Client: The site on this OmpA-like domain-containing protein poses a mixed chemical problem: its helices set hydrophobic side chains among lysines and acidic residues, so a binder must cover greasy surface while accommodating charges.

The target sequence is: MGTLLLSALLAGCAQKAPEVETAPPQPQVKAVDTGVNTMQEGQESVGYATVDDRIAAISKELQSIYFDTDKYNIRPSEEEKIQSDAVILNGDLAKDLNIKIEGNCDEWGTDEYNYALGLKRAKSVKDALNISGVEESRMTVVSYGESKPVCTEHNPDCWQENRRADIKLFPANL

The starting nanobody is: QVQLQESGGGLVQAGGSLRLSCAASGSISSDNVMGWYRQAPGKQREFVAISYLTYTRSAGSVKGRFTISRDNAKNTVYLQMNSLEPEDTAVYYCNVYRSGRDYWGQGTQVTVSA

Predicted starting complex, target first:
């Protein structure tokens, strides 16, 4: 009871800055030209009209990874999601796609602190996916800090929804 | 495993400058997340600055005064601290996050006298 409340309150409230900076541009890590053949051939053979339709379908099966306040470790309860996502990402429908891992935070803390926290959250997921067999070169990390909430209510359930990393797909030639 | 050693701390008068260095025992790459944190007596450890690839951010309390940089060829990360204030007095810790793990240095004391 007290330990969880103390950890959340103390760690999350280090600073609040009025300055708002957008998330920095993510590093543009594109697959080399060799990915183009595979992507185009795979798209047509799998029954989707466009690569965007295929990405949308796969994305419904991918699961976000959730974190405790001020934490960026993969909780034991989330490890099965990593394994499931890795299987999907290495499947025939997805293996020619590149991956963007987006780190996110709830509203507590300064923009700069939350940018750093989101970076570590996304990096933690990238590293876990790599251990599960997803090639590092396919994955790019980005942090949005608190700037892209999925829930805007001011309550603990909503803050938990924002403490997450999302896995997005894009074609190798973007 | 990565071992980190900070250096460059010490006593400095307010308004002065220091440059902290953090040498890593193992190879580090631009895909490692590197940072500086500090802990003042009686306070929790707080974020100071972070570097990933070419991107950096600093805490609002040190924005414009402290700059993180890195030299991956030398396996070293730096913190340039300018316009130091007594409130900057703390133990400064280097951090590297790689392969799902945090690595921390032992810390270096920075003391800013009025």
């Amino acid at each position: 009871m007290g330990t969880l409340l103390l950890s959340a309150l103390l760690a999350g409230c280090a600073q609040k800055a009025p300055e708002v900076e957008t998330a920095p541009p993510q590093p543009q890590v594109k697959a080399v030209d060799t990915g183009v053949n595979t992507m185009q051939e795979g798209q047509e053979s799998v029954g989707y009209a466009t690569v965007d339709d295929r990405i949308a379908a796969i994305s419904k099966e991918l699961q976000s990874i959730y974190f405790d306040t001020d934490k960026y470790n993969i909780r034991p309860s989330e490890e099965e999601k990593i394994q499931s996502d890795a299987v999907i990402l290495n499947g025939d429908l997805a293996k020619d796609l590149n991956i963007k891992i987006e780190g996110n935070c709830d509203e507590w803390g300064t923009d700069e602190y939350n940018y750093a926290l989101g970076l570590k959250r996304a990096k933690s997921v990238k590293d876990a996916l790599n251990i599960s067999g997803v090639e590092e070169s396919r994955m790019t990390v980005v942090s949005y800090g608190e700037s892209k909430p999925v829930c805007t209510e001011h309550n603990p359930d909503c803050w938990q929804e924002n403490r997450r990393a999302d896995i997005k797909l894009f074609p190798a030639n973007l | 495993q990565v071992q980190l050693q900070e250096s460059g701390g010490g006593l400095v008068q307010a308004g002065g400058s220091l440059r902290l260095s953090c040498a890593a025992s193992g190879s580090i790459s631009s895909d490692n997340v590197m940072g500086w944190y500090r802990q003042a007596p009686g306070k929790q450890r707080e974020f100071v600055a972070i570097s990933y690839l070419t991107y950096t951010r600093s805490a609002g309390s040190v924005k414009g005064r402290f700059t993180i940089s890195r030299d991956n060829a030398k396996n070293t990360v730096y913190l340039q601290m300018n316009s130091l204030e007594p409130e900057d007095t703390a133990v400064y810790y280097c951090n590297v996050y790689r392969s799902g793990r945090d690595y921390w240095g032992q810390g270096t004391q920075v003391t800013v006298s009025a």

Consultant: All the structures and binding changes we discuss are computed, with no measurement to confirm them. Numbering runs sequentially along each chain and follows no antibody scheme. Each variant is compared with the parent, meaning the best design so far.

Client: Binder Val33 in CDR1 rests against target Lys120 and Lys123. Binder Tyr97 in CDR3 touches both, plus Tyr72, and hydrogen-bonds to Ser124. Should I prioritize p.Val33Asp with p.Tyr97Arg?

Consultant: No, predicted binding falls sharply, and no reliable pose emerges. Both mutations put charge where uncharged side chains lay against lysines, which may spoil the packing, but their effects cannot be separated.

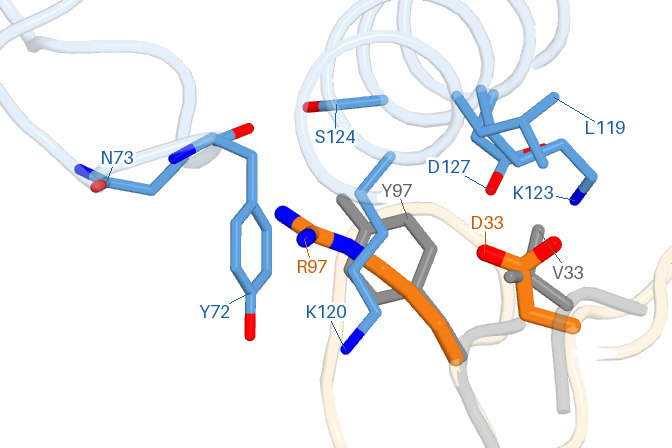
Mutations p.Val33Asp and p.Tyr97Arg are laid onto the parent's pose, with old side chains gray, new ones orange, and target residues, including Lys120 and Lys123, blue. These views use one predicted model apiece and draw its polar contacts as dashes; some don't hold up in repeat predictions, and the text doesn't count them.

Client: The backbone of binder Gly100 in CDR3 hydrogen-bonds to target Asp127. True or false: p.Gly100Lys changes binding very little.

Consultant: False; predicted binding deteriorates. A lysine near an aspartate sounds attractive, but the pose is uncertain and the contacts offer no explanation.

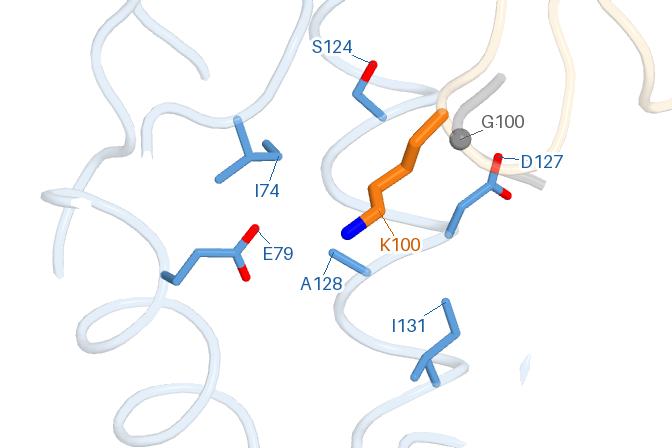
Mutation p.Gly100Lys is shown with target Ile74, Glu79 and Asp127.

Client: Binder Arg57 in CDR2 lies against target Tyr115. Is p.Arg57Lys likely to strengthen binding?

Consultant: No, it is predicted to be about neutral. Lysine keeps the Tyr115 contact and also reaches target Glu112, so one long, positive side chain seems to substitute for another. The parent stays.

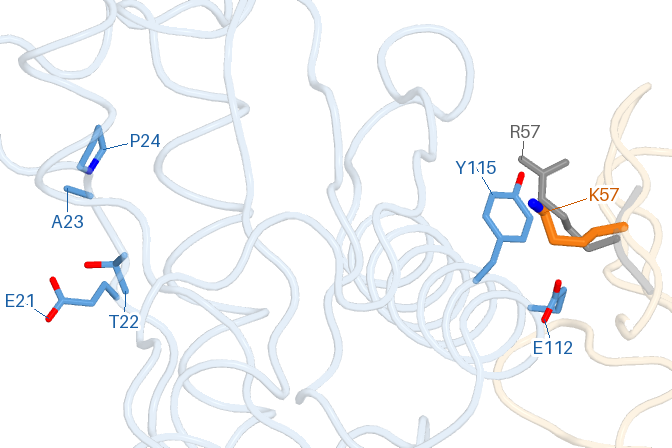
Mutation p.Arg57Lys is shown with target Glu112 and Tyr115.

Client: Binder Ile50 in CDR2 sits on target Tyr115, Ala116 and Leu119. I'd welcome your opinion on whether p.Ile50Leu pushes affinity up or down.

Consultant: Far down in the prediction, with no dependable pose. Leucine is the same size but branches farther from the backbone, suggesting that this hydrophobic patch is particular about shape.

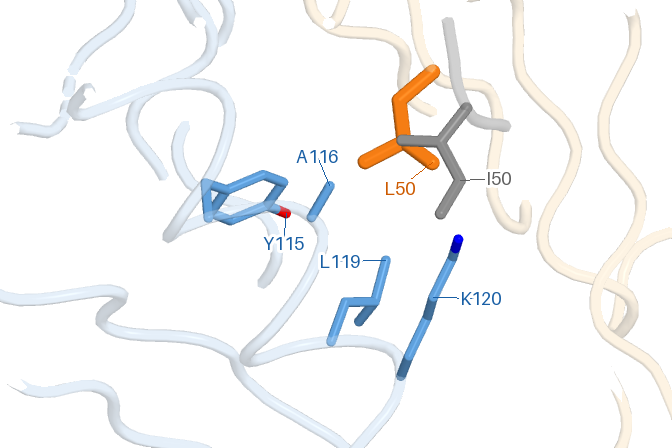
Mutation p.Ile50Leu is shown with target Tyr115, Ala116 and Leu119.

Client: Back to binder Tyr97, which contacts target Tyr72, Lys120, Lys123 and Ser124. Does p.Tyr97Lys deserve priority?

Consultant: No, computed binding drops steeply, and the nanobody cannot be placed with confidence. The mutation probably sacrifices aromatic packing while bringing a positive charge up to the target's lysines.

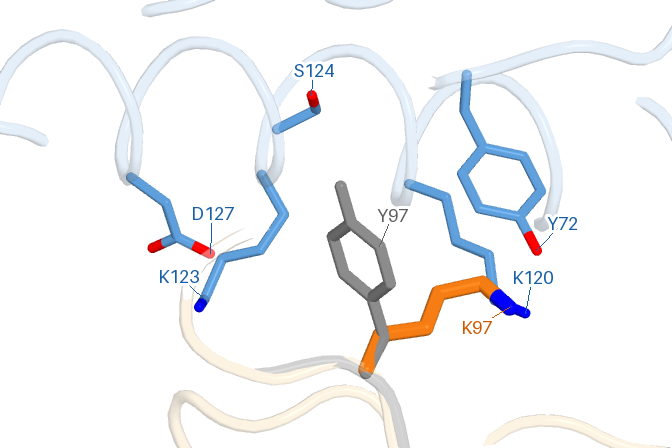
Mutation p.Tyr97Lys is laid onto the parent's pose beside target Tyr72, Lys120 and Lys123.

Client: Binder Asp31 in CDR1 forms salt bridges with target Lys123 and Lys126 and a backbone hydrogen bond to Lys123, but sits near the like-charged Glu136. True or false: p.Asp31Asn makes little difference.

Consultant: False; modelled binding is far weaker, and the pose is unresolved. Asparagine has nearly the same shape without the charge, so the salt bridges probably outweigh any repulsion from Glu136.

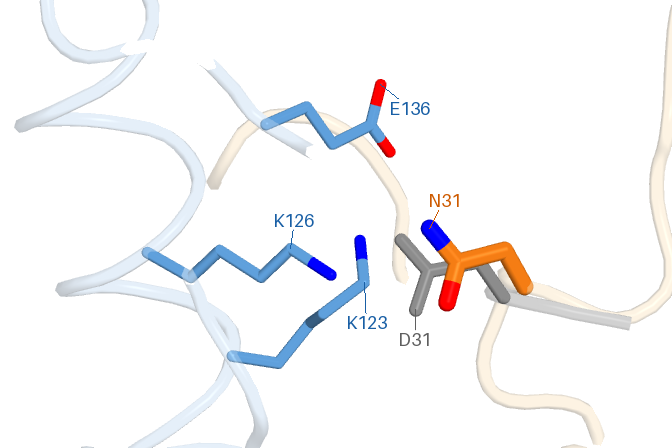
Mutation p.Asp31Asn is laid onto the parent's pose beside target Lys123, Lys126 and Glu136.

Client: Binder Tyr55 in CDR2 touches target Pro27, and binder Gly100 has its backbone bond to target Asp127. Is p.Tyr55Ile with p.Gly100Tyr likely to strengthen binding?

Consultant: No, the prediction is roughly neutral, so neither is kept. Ile55 meets target Tyr115, and Tyr100 covers target Ile74, Asp127, Ala128 and Ile131. However, the backbone bond disappears and binder Ile50 loses contact with Tyr115, so gains and losses may cancel.

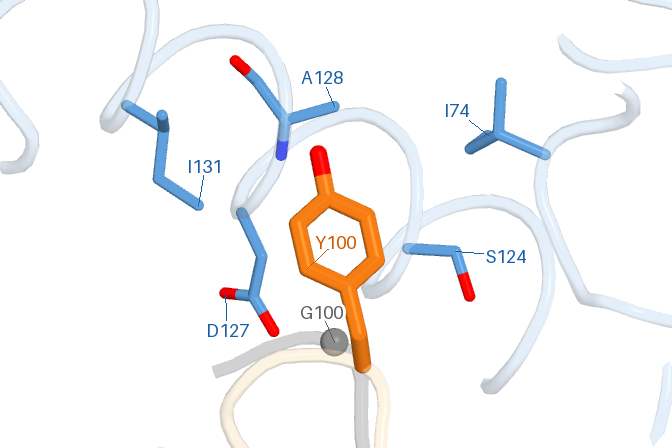
Mutation p.Gly100Tyr is shown with target Ile74, Asp127, Ala128 and Ile131.

Client: Binder Asp31 pairs with target Lys123 and Lys126, while binder Ala59 in CDR2 only grazes target Glu112. Does p.Asp31Tyr with p.Ala59Phe push affinity up or down?

Consultant: Down, by a large predicted margin, with no trustworthy pose. Losing the aspartate's charge could be enough to explain this, so the phenylalanine's effect remains unknown.

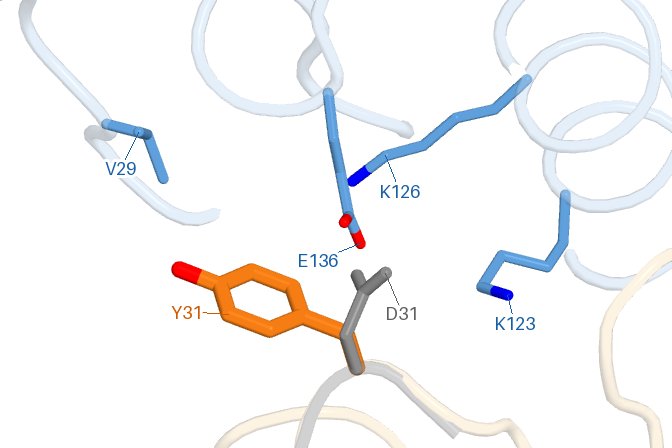
Mutation p.Asp31Tyr is laid onto the parent's pose beside target Lys123, Lys126 and Glu136.

Client: In the binder's CDR3, Asn95 hydrogen-bonds to target Lys120 and Arg98 brushes target Asp127. Should I prioritize p.Asn95Gly with p.Arg98Pro?

Consultant: No, binding is expected to fall greatly, and the new contacts are uncertain. Glycine removes the hydrogen-bonding side chain, while proline restricts the backbone and may distort the loop. Either could be responsible.

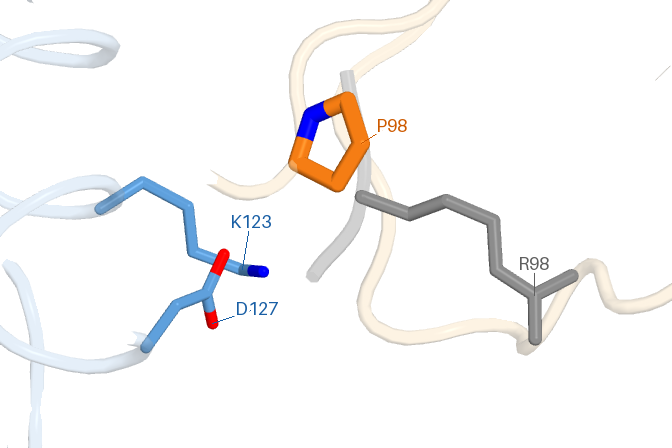
Mutation p.Arg98Pro is laid onto the parent's pose beside target Lys123 and Asp127.

Client: Binder Arg57 leans on target Tyr115, and its CDR2 neighbour Ser58 scarcely reaches target Glu112. True or false: p.Arg57Lys with p.Ser58Tyr leaves binding much the same.

Consultant: False; predicted binding deteriorates severely, without a settled pose. The lysine alone looks neutral, so suspicion falls on the tyrosine or on the combination.

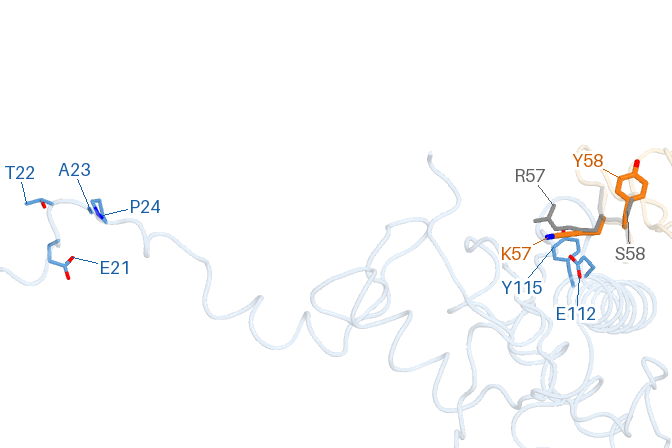
Mutations p.Arg57Lys and p.Ser58Tyr are shown with target Glu112 and Tyr115.

Client: Is p.Ser58Tyr alone, at that marginal contact with target Glu112, likely to strengthen binding?

Consultant: No, it is predicted to weaken it, though less than the pair does. The pose is again unreliable, but perhaps a bulky ring does not fit where serine does.

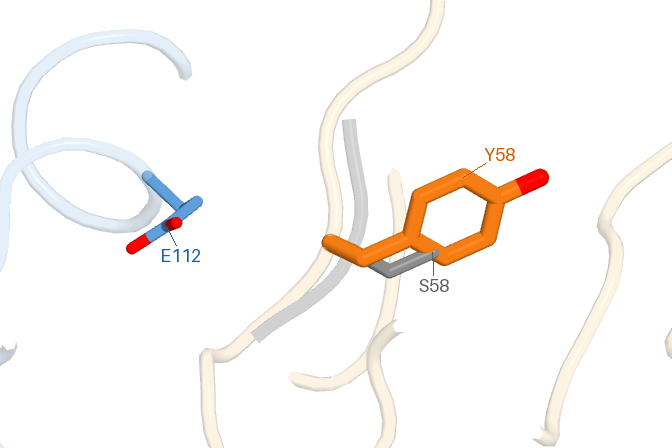
Mutation p.Ser58Tyr is laid onto the parent's pose beside target Glu112.

Client: Binder Tyr52 in CDR2 nestles against target Leu119, Lys123 and Val141, and binder Asp31 has its lysine salt bridges. Which way does p.Asp31Tyr with p.Tyr52Asn move affinity?

Consultant: Strongly down, as computed, with no convincing pose. The likely costs are lost charge pairing and lost hydrophobic cover, although this variant cannot establish what Tyr52 contributes alone.

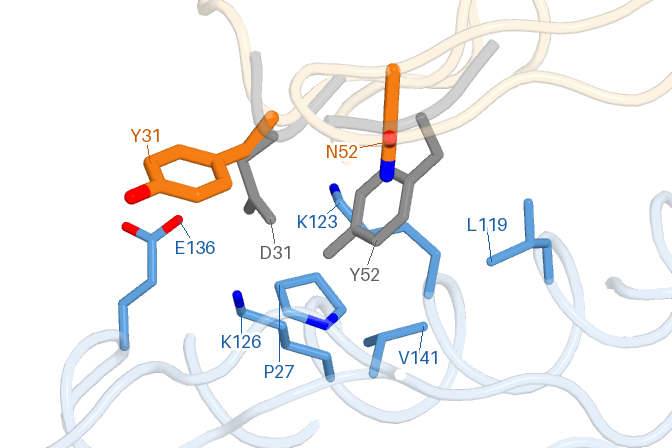
Mutations p.Asp31Tyr and p.Tyr52Asn are laid onto the parent's pose beside target Leu119, Lys123, Lys126 and Val141.

Client: Binder Tyr55 contacts target Pro27, and binder Ser58 skims target Glu112. Should I prioritize p.Tyr55Arg with p.Ser58Glu?

Consultant: Yes, predicted binding rises greatly, and this variant becomes the parent. The nanobody shifts, and Arg55 forms a salt bridge with target Glu21 and a hydrogen bond to the backbone of target Val141, in a strand. Glu58 still hardly meets Glu112. Arginine's long reach and hydrogen-bond donors may explain the gain, but the mutations arrive together.

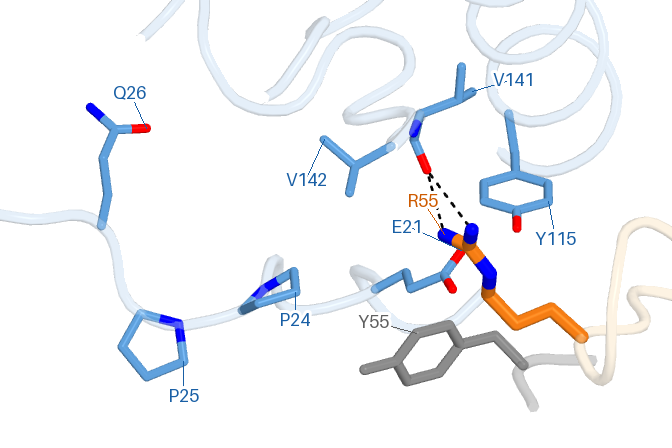
Mutation p.Tyr55Arg is shown with target Glu21, Tyr115 and Val141.

Client: In this parent, binder Ile50 still covers target Tyr115, Ala116 and Leu119. True or false: p.Ile50Trp changes binding very little.

Consultant: False; modelled binding is much poorer, and no clear pose results. Tryptophan is probably too large to fit against the helix, which agrees with the shape preference that leucine suggests.

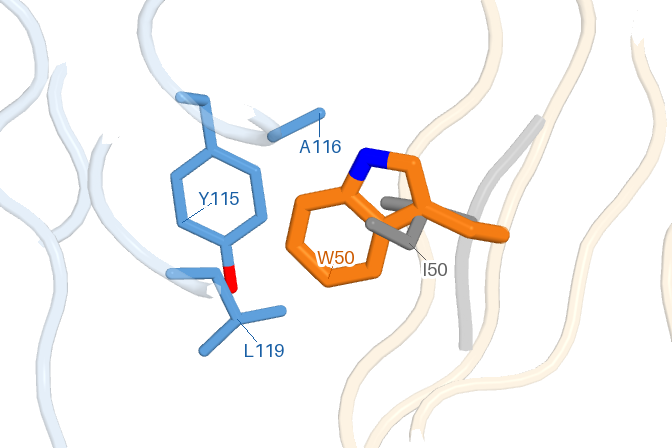
Mutation p.Ile50Trp is laid onto the parent's pose beside target Tyr115, Ala116 and Leu119.

Client: Binder Arg55 engages target Glu21 and the Val141 backbone. Is p.Arg55Tyr, with binder Glu58 retained, likely to strengthen binding?

Consultant: No, the prediction is weaker binding. The pose moves, and tyrosine makes only glancing contact with target Tyr115. This isolates a contribution from arginine, plausibly through its polar contacts, without settling what Glu58 adds.

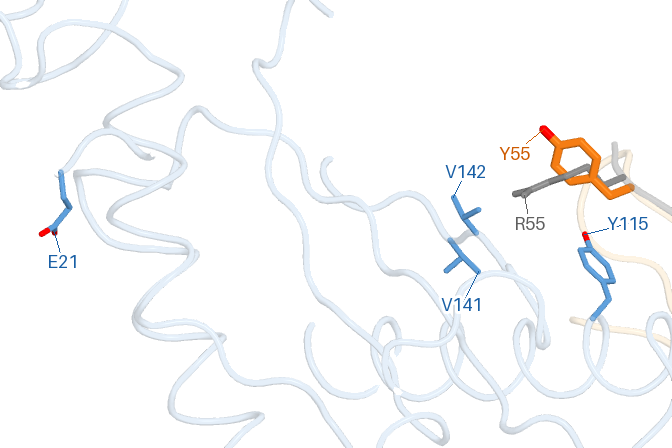
Mutation p.Arg55Tyr is shown with target Glu21, Tyr115 and Val141.

Client: Binder Tyr97 still lies against target Tyr72, Lys120, Lys123 and Ser124, though in this parent it has no hydrogen bond to Ser124. In your opinion, does p.Tyr97Phe push affinity up or down?

Consultant: Up, by a large predicted margin, so it is carried forward. The pose adjusts, and phenylalanine touches the same residues. The contacts alone do not explain the gain, but removing the hydroxyl may avoid the cost of burying a polar group without a partner.

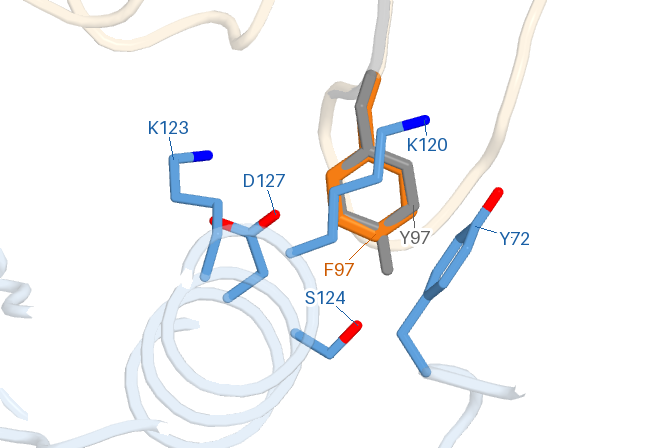
Mutation p.Tyr97Phe is shown with target Tyr72, Lys120, Lys123 and Ser124.

Client: Which design comes out best overall?

Consultant: The one carrying p.Tyr55Arg, p.Ser58Glu and p.Tyr97Phe, which is predicted to bind far better than the start. In its confidently modelled interface, binder Arg55 keeps the bond to the target's Val141 backbone, but the Glu21 salt bridge is absent.

Its sequence is: QVQLQESGGGLVQAGGSLRLSCAASGSISSDNVMGWYRQAPGKQREFVAISYLTRTREAGSVKGRFTISRDNAKNTVYLQMNSLEPEDTAVYYCNVFRSGRDYWGQGTQVTVSA

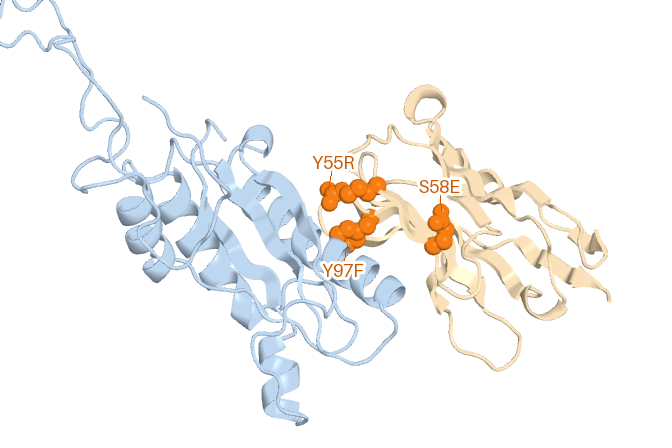
The final complex shows the target in pale blue and the binder in pale orange, with side chains that differ from the start as orange spheres.

Client: So what does this target want from a binder?

Consultant: The predictions favor giving the target's lysines polar partners for their charged tips and nonpolar cover for their stems. On the binder, that means a negative charge at 31 for target Lys123 and Lys126, and an aromatic ring at 97, preferably phenylalanine. Binder Tyr37, Asn95 and Asp102 supply polar partners for target Lys120, though none is changed alone.

In CDR2, they favor isoleucine at 50 on the hydrophobic patch and arginine at 55 reaching the target's strand. Glu58 accompanies it, with uncertain benefit. Binder Val33, Phe47, Tyr52 and Arg57 add packing, with lysine tolerated at 57, while the backbones of binder Ser99 and Gly100 hold target Asp127.

They argue against neutralizing position 31, placing leucine or tryptophan at 50, lysine at 97 or 100, or tyrosine at 58. Extra contacts alone do not guarantee better predicted binding; charge and shape must suit the particular spot.